The target is the protein component of ribonuclease P from Pseudomonadota, part of the enzyme that trims precursor tRNA. Its site spans helices, strands and connecting loops, and is rich in basic and hydrophobic side chains.

Target sequence: MSSRPGVDQRFLDAYRLRKTDEYSSVFAFRRAFKGRFFIAHYRPNELGTARLGVVIAKKLAKRANVRNLLKRIVREQFRKARPALAHHDLVVRLHVPVKMATRAMINDDVVNLLGRFRE

The binder is a nanobody, numbered sequentially along its chain.

Starting sequence: QVQLQESGGGTVQPGGSLKLSCSAAPELIKNLLDMGWFRQAPGQEREFVAGIDFIIDFAYYADSVKGRFTISRDNAMNAVYLQMNSVKAEDTAVYYCAATRRDSVIIPGNDFDYWGQGTQVTVSS

Structure prediction before any mutation:
Amino acid sequence: MSSRPGVDQRFLDAYRLRKTDEYSSVFAFRRAFKGRFFIAHYRPNELGTARLGVVIAKKLAKRANVRNLLKRIVREQFRKARPALAHHDLVVRLHVPVKMATRAMINDDVVNLLGRFRE
Amino acid sequence: QVQLQESGGGTVQPGGSLKLSCSAAPELIKNLLDMGWFRQAPGQEREFVAGIDFIIDFAYYADSVKGRFTISRDNAMNAVYLQMNSVKAEDTAVYYCAATRRDSVIIPGNDFDYWGQGTQVTVSS
Repeated sequence: MSSRPGVDQRFLDAYRLRKTDEYSSVFAFRRAFKGRFFIAHYRPNELGTARLGVVIAKKLAKRANVRNLLKRIVREQFRKARPALAHHDLVVRLHVPVKMATRAMINDDVVNLLGRFRE
Repeated sequence: QVQLQESGGGTVQPGGSLKLSCSAAPELIKNLLDMGWFRQAPGQEREFVAGIDFIIDFAYYADSVKGRFTISRDNAMNAVYLQMNSVKAEDTAVYYCAATRRDSVIIPGNDFDYWGQGTQVTVSS
């Protein structure tokens, strides 16, 4: 298999919230679970799969490499869990600073939050 | 104890505009995660209208008001505004300001920590 389309292309196109209106629709549903570091907002969809949007506010994680790491952790855990998740549009966003958090603490929080959506 | 205060309600013609405001004490507003507007027409359940998240600075809207209403905030005035444009008869309702604390548990539903007393908006020709 020598073909190399962009890494995560299917994930980005098929399983990702992209438009502001998609994020707005999720927030406007007013359903969420609050974890230690993240809040997972959600809304049922009729698309046959869970989808994910991620928001990491600069004021909570000022360094770009930290924001990219957080996004990668959320996306990887979502990718692993997606087949077992109820079909919701999810927006996972940071709500507290992560200055004193370890990678393990962040990962555990994401796993626990996604677990709330298992069928 | 009144913690959120709505103002700006009144009568407006179809297609017209009206601006609602909701103010909070400075001590309260600095501890909020978000603020928003709900409305309730006679015989109807309270429904979400618009909200703004203070951490990510993101405004969001019910489908019924998208493109017509705009929510905004003014940090200096400790207030959130709902600009209602192109109003319709179905926008007639009591409008409530509501807010969620940053340290509160967000649970499913329209559960908010603080609610205003409401302001009437009537769309009539």

All structures and binding outcomes here are computed, not measured. Each design is compared with the parent sequence, the best so far, which changes only when stated.

## Design 1

Problem: Binder Phe58, in CDR2, packs against target Thr20, Tyr23, Ser24 and Phe27. In CDR3, Asp103 grazes target Lys34 and Ile106 has no steady contact. Could F58G/D103T/I106W cost the binder some grip?

Solution: Yes, the predicted grip loosens greatly, and no reliable pose emerges. Losing the ring that covers the target helix is a plausible cause, but the mutations are tested together.

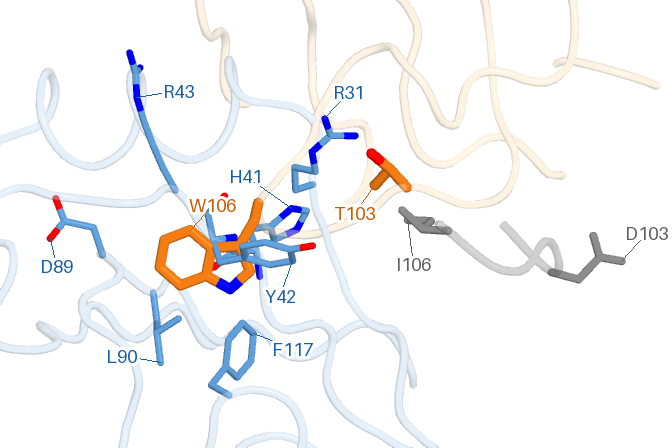
I106W and D103T are laid onto the earlier pose near target Arg31, His41 and Arg43, with old side chains gray, new ones orange and target residues blue. The close-ups each come from a single predicted structure, whose polar contacts are dashed; the description keeps to bonds found in a majority of the models.

## Design 2

Problem: Binder Asp103 only brushes target Lys34. Would dropping D103T from the panel mean missing a better binder?

Solution: No, it is predicted to bind about the same. Thr103 hydrogen-bonds to Lys34 and binder Asp111 gains a salt bridge to target Arg30, but binder Ser104 loses its backbone bond to Lys34. These changes may cancel.

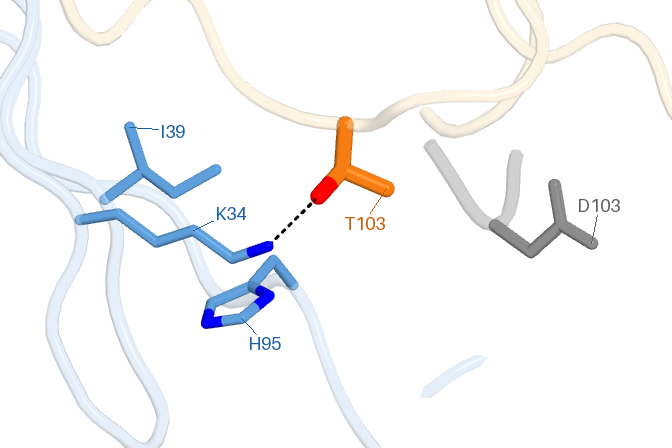
D103T is shown near target Lys34, Ile39 and His95, with the old binder laid onto the new pose.

## Design 3

Problem: Binder Arg102, in CDR3, makes a backbone hydrogen bond to target Lys34. How would R102K change engagement?

Solution: Modelled engagement is essentially unchanged. Lysine keeps both the bond and the positive charge, which probably explains the tolerance.

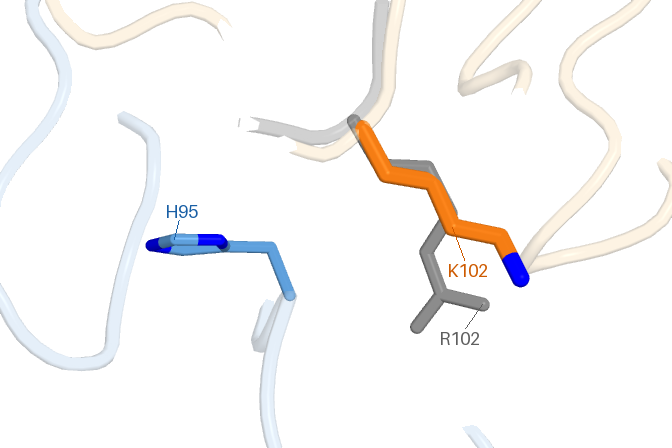
R102K is shown beside target His95.

## Design 4

Problem: Binder Ser104, in CDR3, also makes a backbone hydrogen bond to target Lys34. Would S104D be expected to raise or lower binding?

Solution: Lower it sharply, most likely. An acid near lysine looks attractive, but the model finds no dependable pose, leaving no contacts to explain the result.

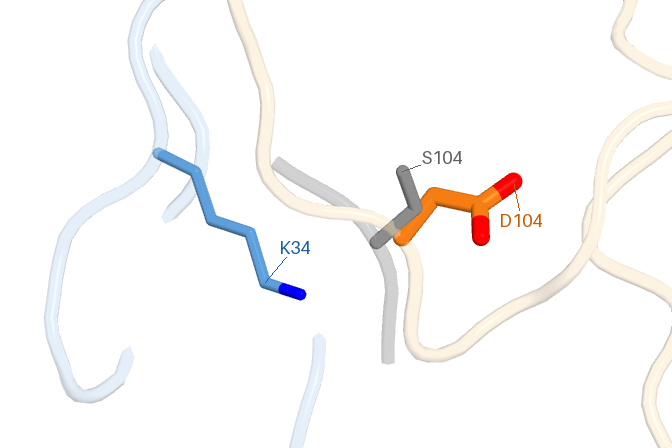
S104D is shown beside target Lys34.

## Design 5

Problem: Consider binder Ser104 again, with its backbone bond to target Lys34. Could S104I cost some grip?

Solution: Yes, the predicted grip loosens. Ile104 only skims Lys34, and framework Lys66 loses its hydrogen bond to target Ser25. The branched side chain may shift the loop.

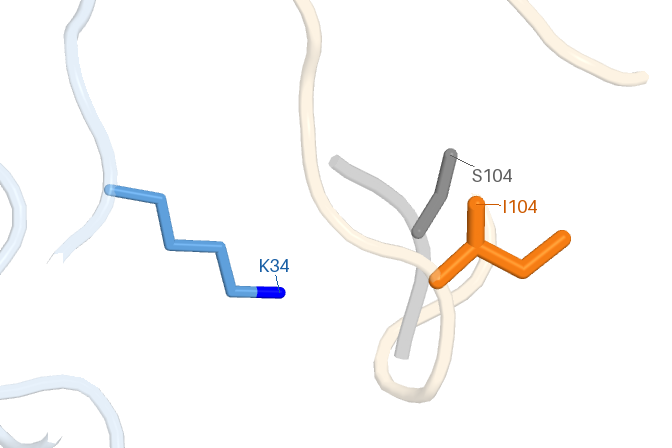
S104I is shown beside target Lys34.

## Design 6

Problem: Binder Tyr60, in CDR2, rests on target Ser24, Phe27 and Ala28 and hydrogen-bonds to Arg30. Would skipping Y60Q mean missing a better binder?

Solution: No, predicted binding declines steeply, and the pose becomes uncertain. Glutamine can hydrogen-bond, but probably cannot replace a flat ring against the helix.

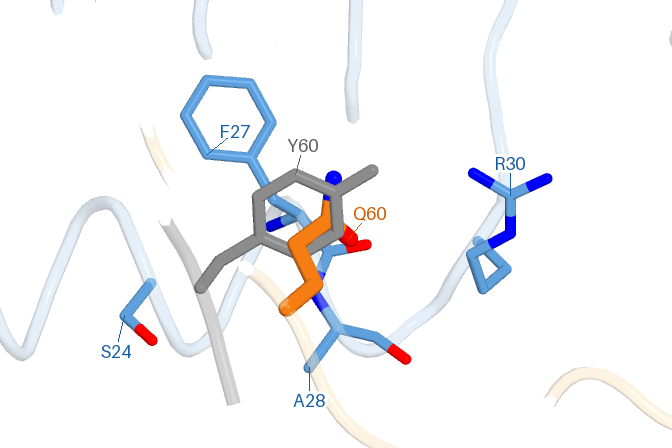
Y60Q is shown with target Ser24, Phe27, Ala28 and Arg30.

## Design 7

Problem: Binder Phe112, in CDR3, lies against target Arg30. How would F112W change engagement?

Solution: It greatly weakens modelled engagement. Trp112 still packs there and binder Gly109 gains a backbone bond to Arg30, but binder Asp34 and Tyr60 lose their salt bridge and hydrogen bond to it. In this parent sequence, the larger ring may pull Arg30 from its partners.

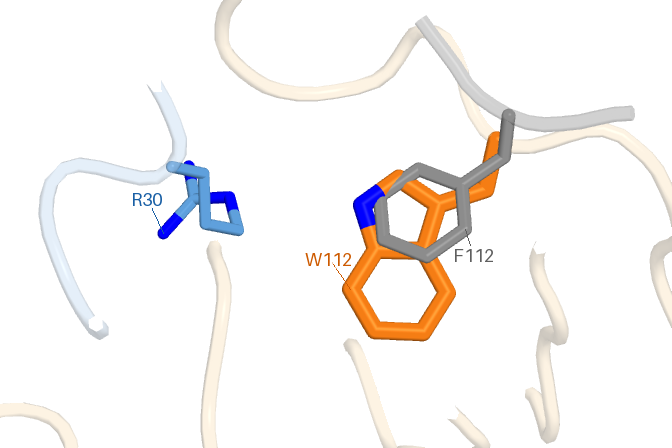
F112W is shown beside target Arg30.

## Design 8

Problem: Binder Asp103 has just a glancing contact with target Lys34. Should D103S raise or lower binding?

Solution: Lower it greatly, by prediction, with no trustworthy pose. The contacts do not explain why serine fares so differently from threonine.

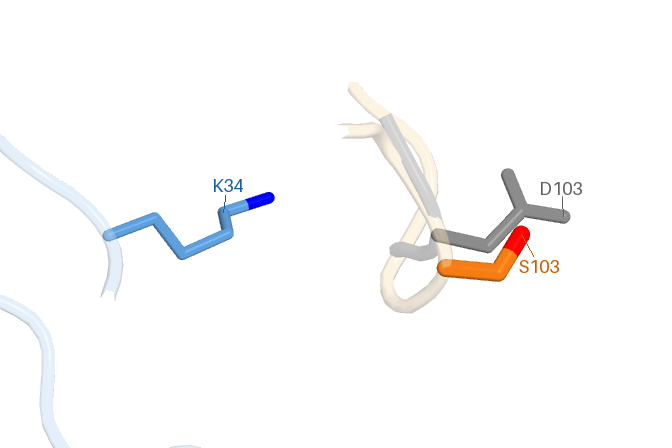
D103S is shown beside target Lys34.

## Design 9

Problem: Binder Asp34, in CDR1, forms a salt bridge with target Arg30. Could D34Q cost some grip?

Solution: No, the predicted grip tightens, and this becomes the parent sequence. Gln34 lightly touches target Phe27, His41 and Arg93. Framework Phe38 now packs on Arg30, while Phe112 loses that packing and Tyr60 and Lys66 lose their hydrogen bonds. The contacts do not clearly explain the gain, though a neutral side chain may be easier to bury.

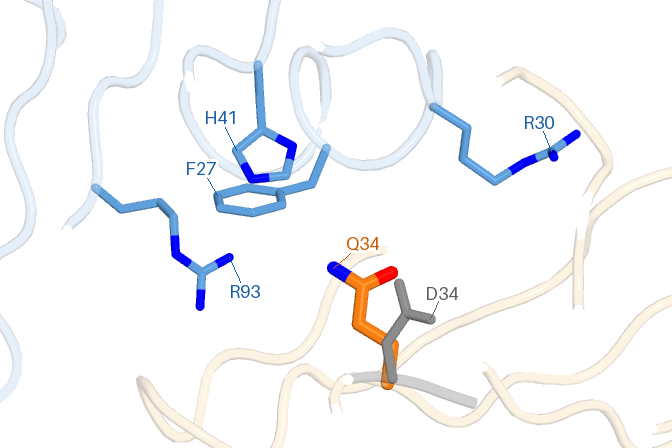
D34Q is shown with target Phe27, Arg30, His41 and Arg93.

## Design 10

Problem: In the current parent sequence, CDR2 residue Phe54 scarcely reaches target Lys59. Would dropping F54L mean missing a better binder?

Solution: Yes, it is predicted to bind better, and it joins D34Q in the parent sequence. Leu54 makes a backbone hydrogen bond to Lys59, as Phe54 does in the starting design. The smaller side chain may let the loop settle back.

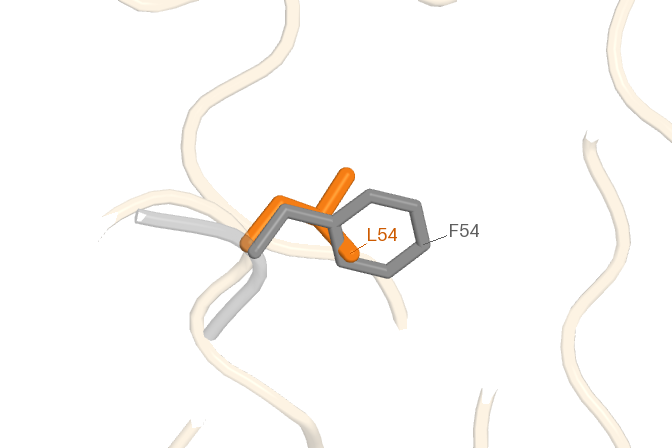
F54L is shown with no target residue close enough to draw.

## Design 11

Problem: Binder Phe58 covers target Thr20, Tyr23, Ser24 and Phe27, while Asp103 and Asp111, in CDR3, graze target Lys34 and Arg30 respectively. How would F58S/D103L/D111R change engagement?

Solution: Modelled engagement weakens greatly, without a credible pose. The missing ring, a new positive charge near Arg30 or the change at 103 could each contribute.

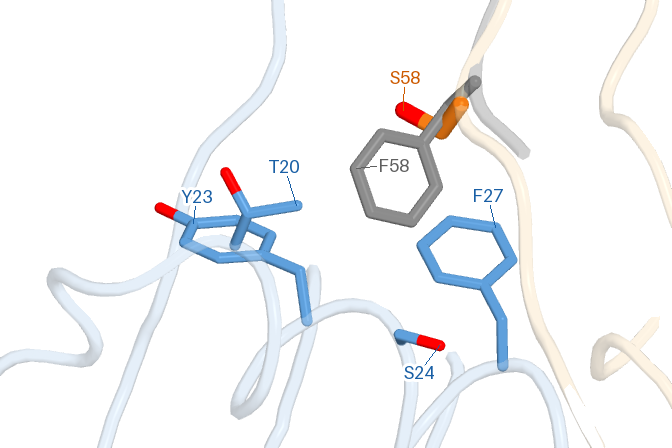
F58S is laid onto the earlier pose beside target Thr20, Tyr23, Ser24 and Phe27.

## Design 12

Problem: Binder Leu33 (CDR1) brushes target Ile39 and Arg93, Ile55 (CDR2) packs against Lys59 and Leu60, and Pro108 (CDR3) rests on Arg31. Would L33I/I55L/P108V be expected to raise or lower binding?

Solution: Lower it, most likely. Ile33 and Val108 keep the old contacts, but Leu55 moves to target His95. Binder Leu54 loses its bond to Lys59, and Ile106 its packing on target Ala32. Shape seems to matter even among hydrophobic residues, though no mutation is isolated.

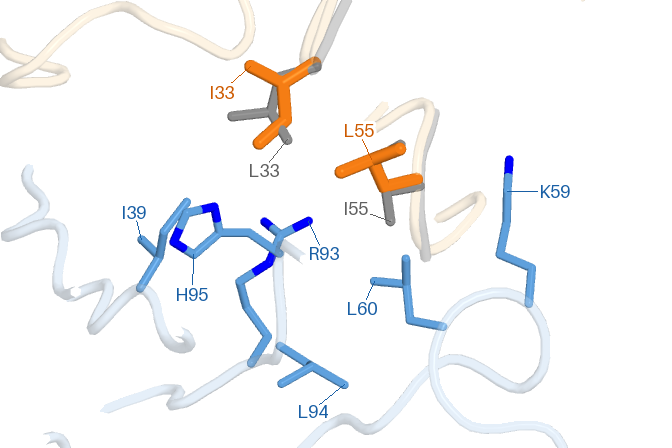
I55L and L33I are shown with target Ile39, Lys59, Leu60, Arg93 and His95.

## Design 13

Problem: Binder Ser104 makes a backbone bond to target Lys34, Pro108 packs on Arg31, and Phe112 now only grazes Arg30. Could S104R/P108R/F112W cost some grip?

Solution: No, the predicted grip tightens, and all three mutations enter the parent sequence. Trp112 packs on Arg30, while Arg104 only brushes Lys34, and Arg108 brushes Arg30 and Arg31. Binder Val105 and Ile107 gain backbone-to-backbone hydrogen bonds with target Lys34 and Ala32 respectively. Ile107 replaces Ile106 against Ala32, and Phe38 leaves Arg30.

CDR3 appears to pair with the target strand, though no single mutation can take credit. Unlike in design 7, there is no Asp34 salt bridge to lose, which may help accommodate tryptophan.

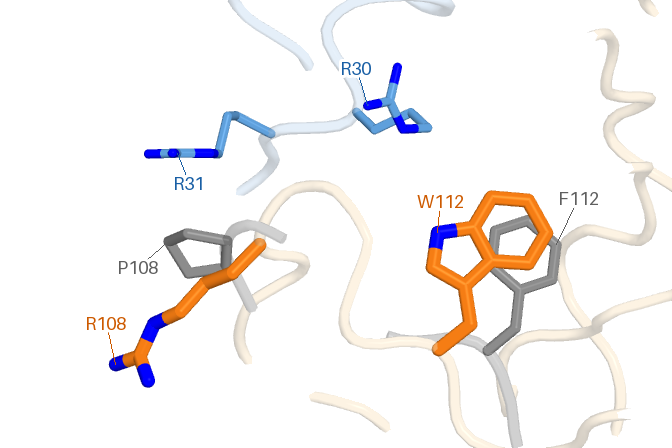
P108R and F112W are shown with target Arg30 and Arg31.

## Design 14

Problem: Binder Asp53, in CDR2, forms a salt bridge with target Arg93. Would skipping D53R mean missing a better binder?

Solution: No, predicted binding falls sharply, with no reliable pose. The bulkier, positive side chain probably turns attraction into repulsion.

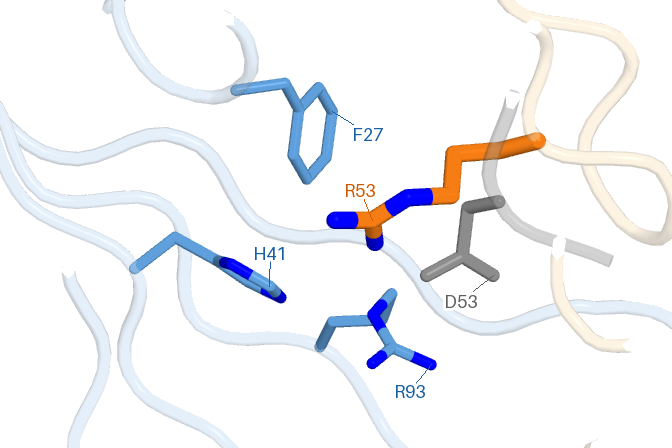
D53R is shown with target Phe27, His41 and Arg93.

## Design 15

Problem: In CDR2, binder Ile56 packs on target Phe27 and Val55, and Phe58 covers the helix from Thr20 to Phe27. Binder Val105 pairs its backbone with target Lys34. How would I56R/F58T/V105Y change engagement?

Solution: It greatly weakens modelled engagement, and the pose is uncertain. Putting a charge into a hydrophobic patch and removing the ring are plausible causes, but neither can be separated from V105Y.

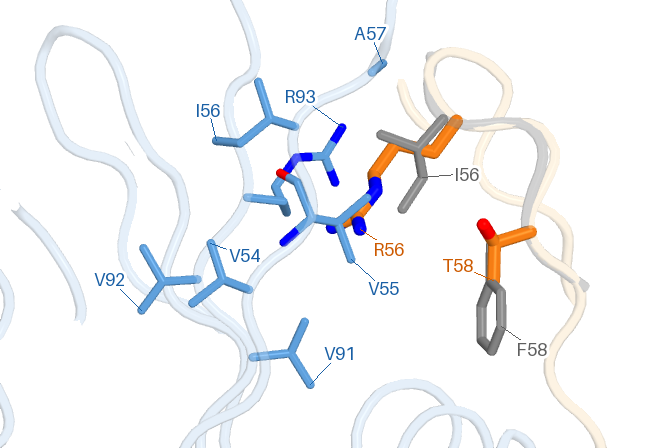
I56R and F58T are laid onto the earlier pose near target Val55, Ile56, Ala57 and Arg93.

## What the target wants

The best is design 13, carrying D34Q/F54L/S104R/P108R/F112W and predicted to bind far better than the start, with a confidently modelled interface.

Final sequence: QVQLQESGGGTVQPGGSLKLSCSAAPELIKNLLQMGWFRQAPGQEREFVAGIDLIIDFAYYADSVKGRFTISRDNAMNAVYLQMNSVKAEDTAVYYCAATRRDRVIIRGNDWDYWGQGTQVTVSS

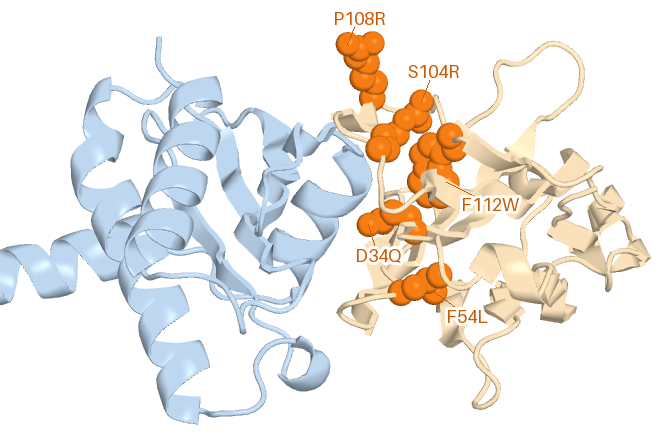
The final complex shows the target in pale blue, the binder in pale orange and side chains that differ from the start as orange spheres.

The predictions favor hydrophobic cover around target Phe27, supplied by binder Ile56 and the aromatic rings of Phe58 and Tyr60. Every design replacing either ring fares far worse, although Phe58 is never changed alone. They also favor acidic Asp53 opposite target Arg93, neutral glutamine at binder position 34, and Leu54 and Ile55 beside target Lys59 and Leu60.

In CDR3, the favored arrangement pairs the backbones of Val105, Ile107 and Gly109 with target Lys34, Ala32 and Arg30. Binder Trp112 and framework Phe48 pack on Arg30, but tryptophan is favored only alongside the other final mutations.

The predictions argue against arginine at binder position 53, serine at 103, and aspartate or isoleucine at 104. They also caution against simply adding acids to this basic surface: packing and backbone pairing appear to matter at least as much as charge.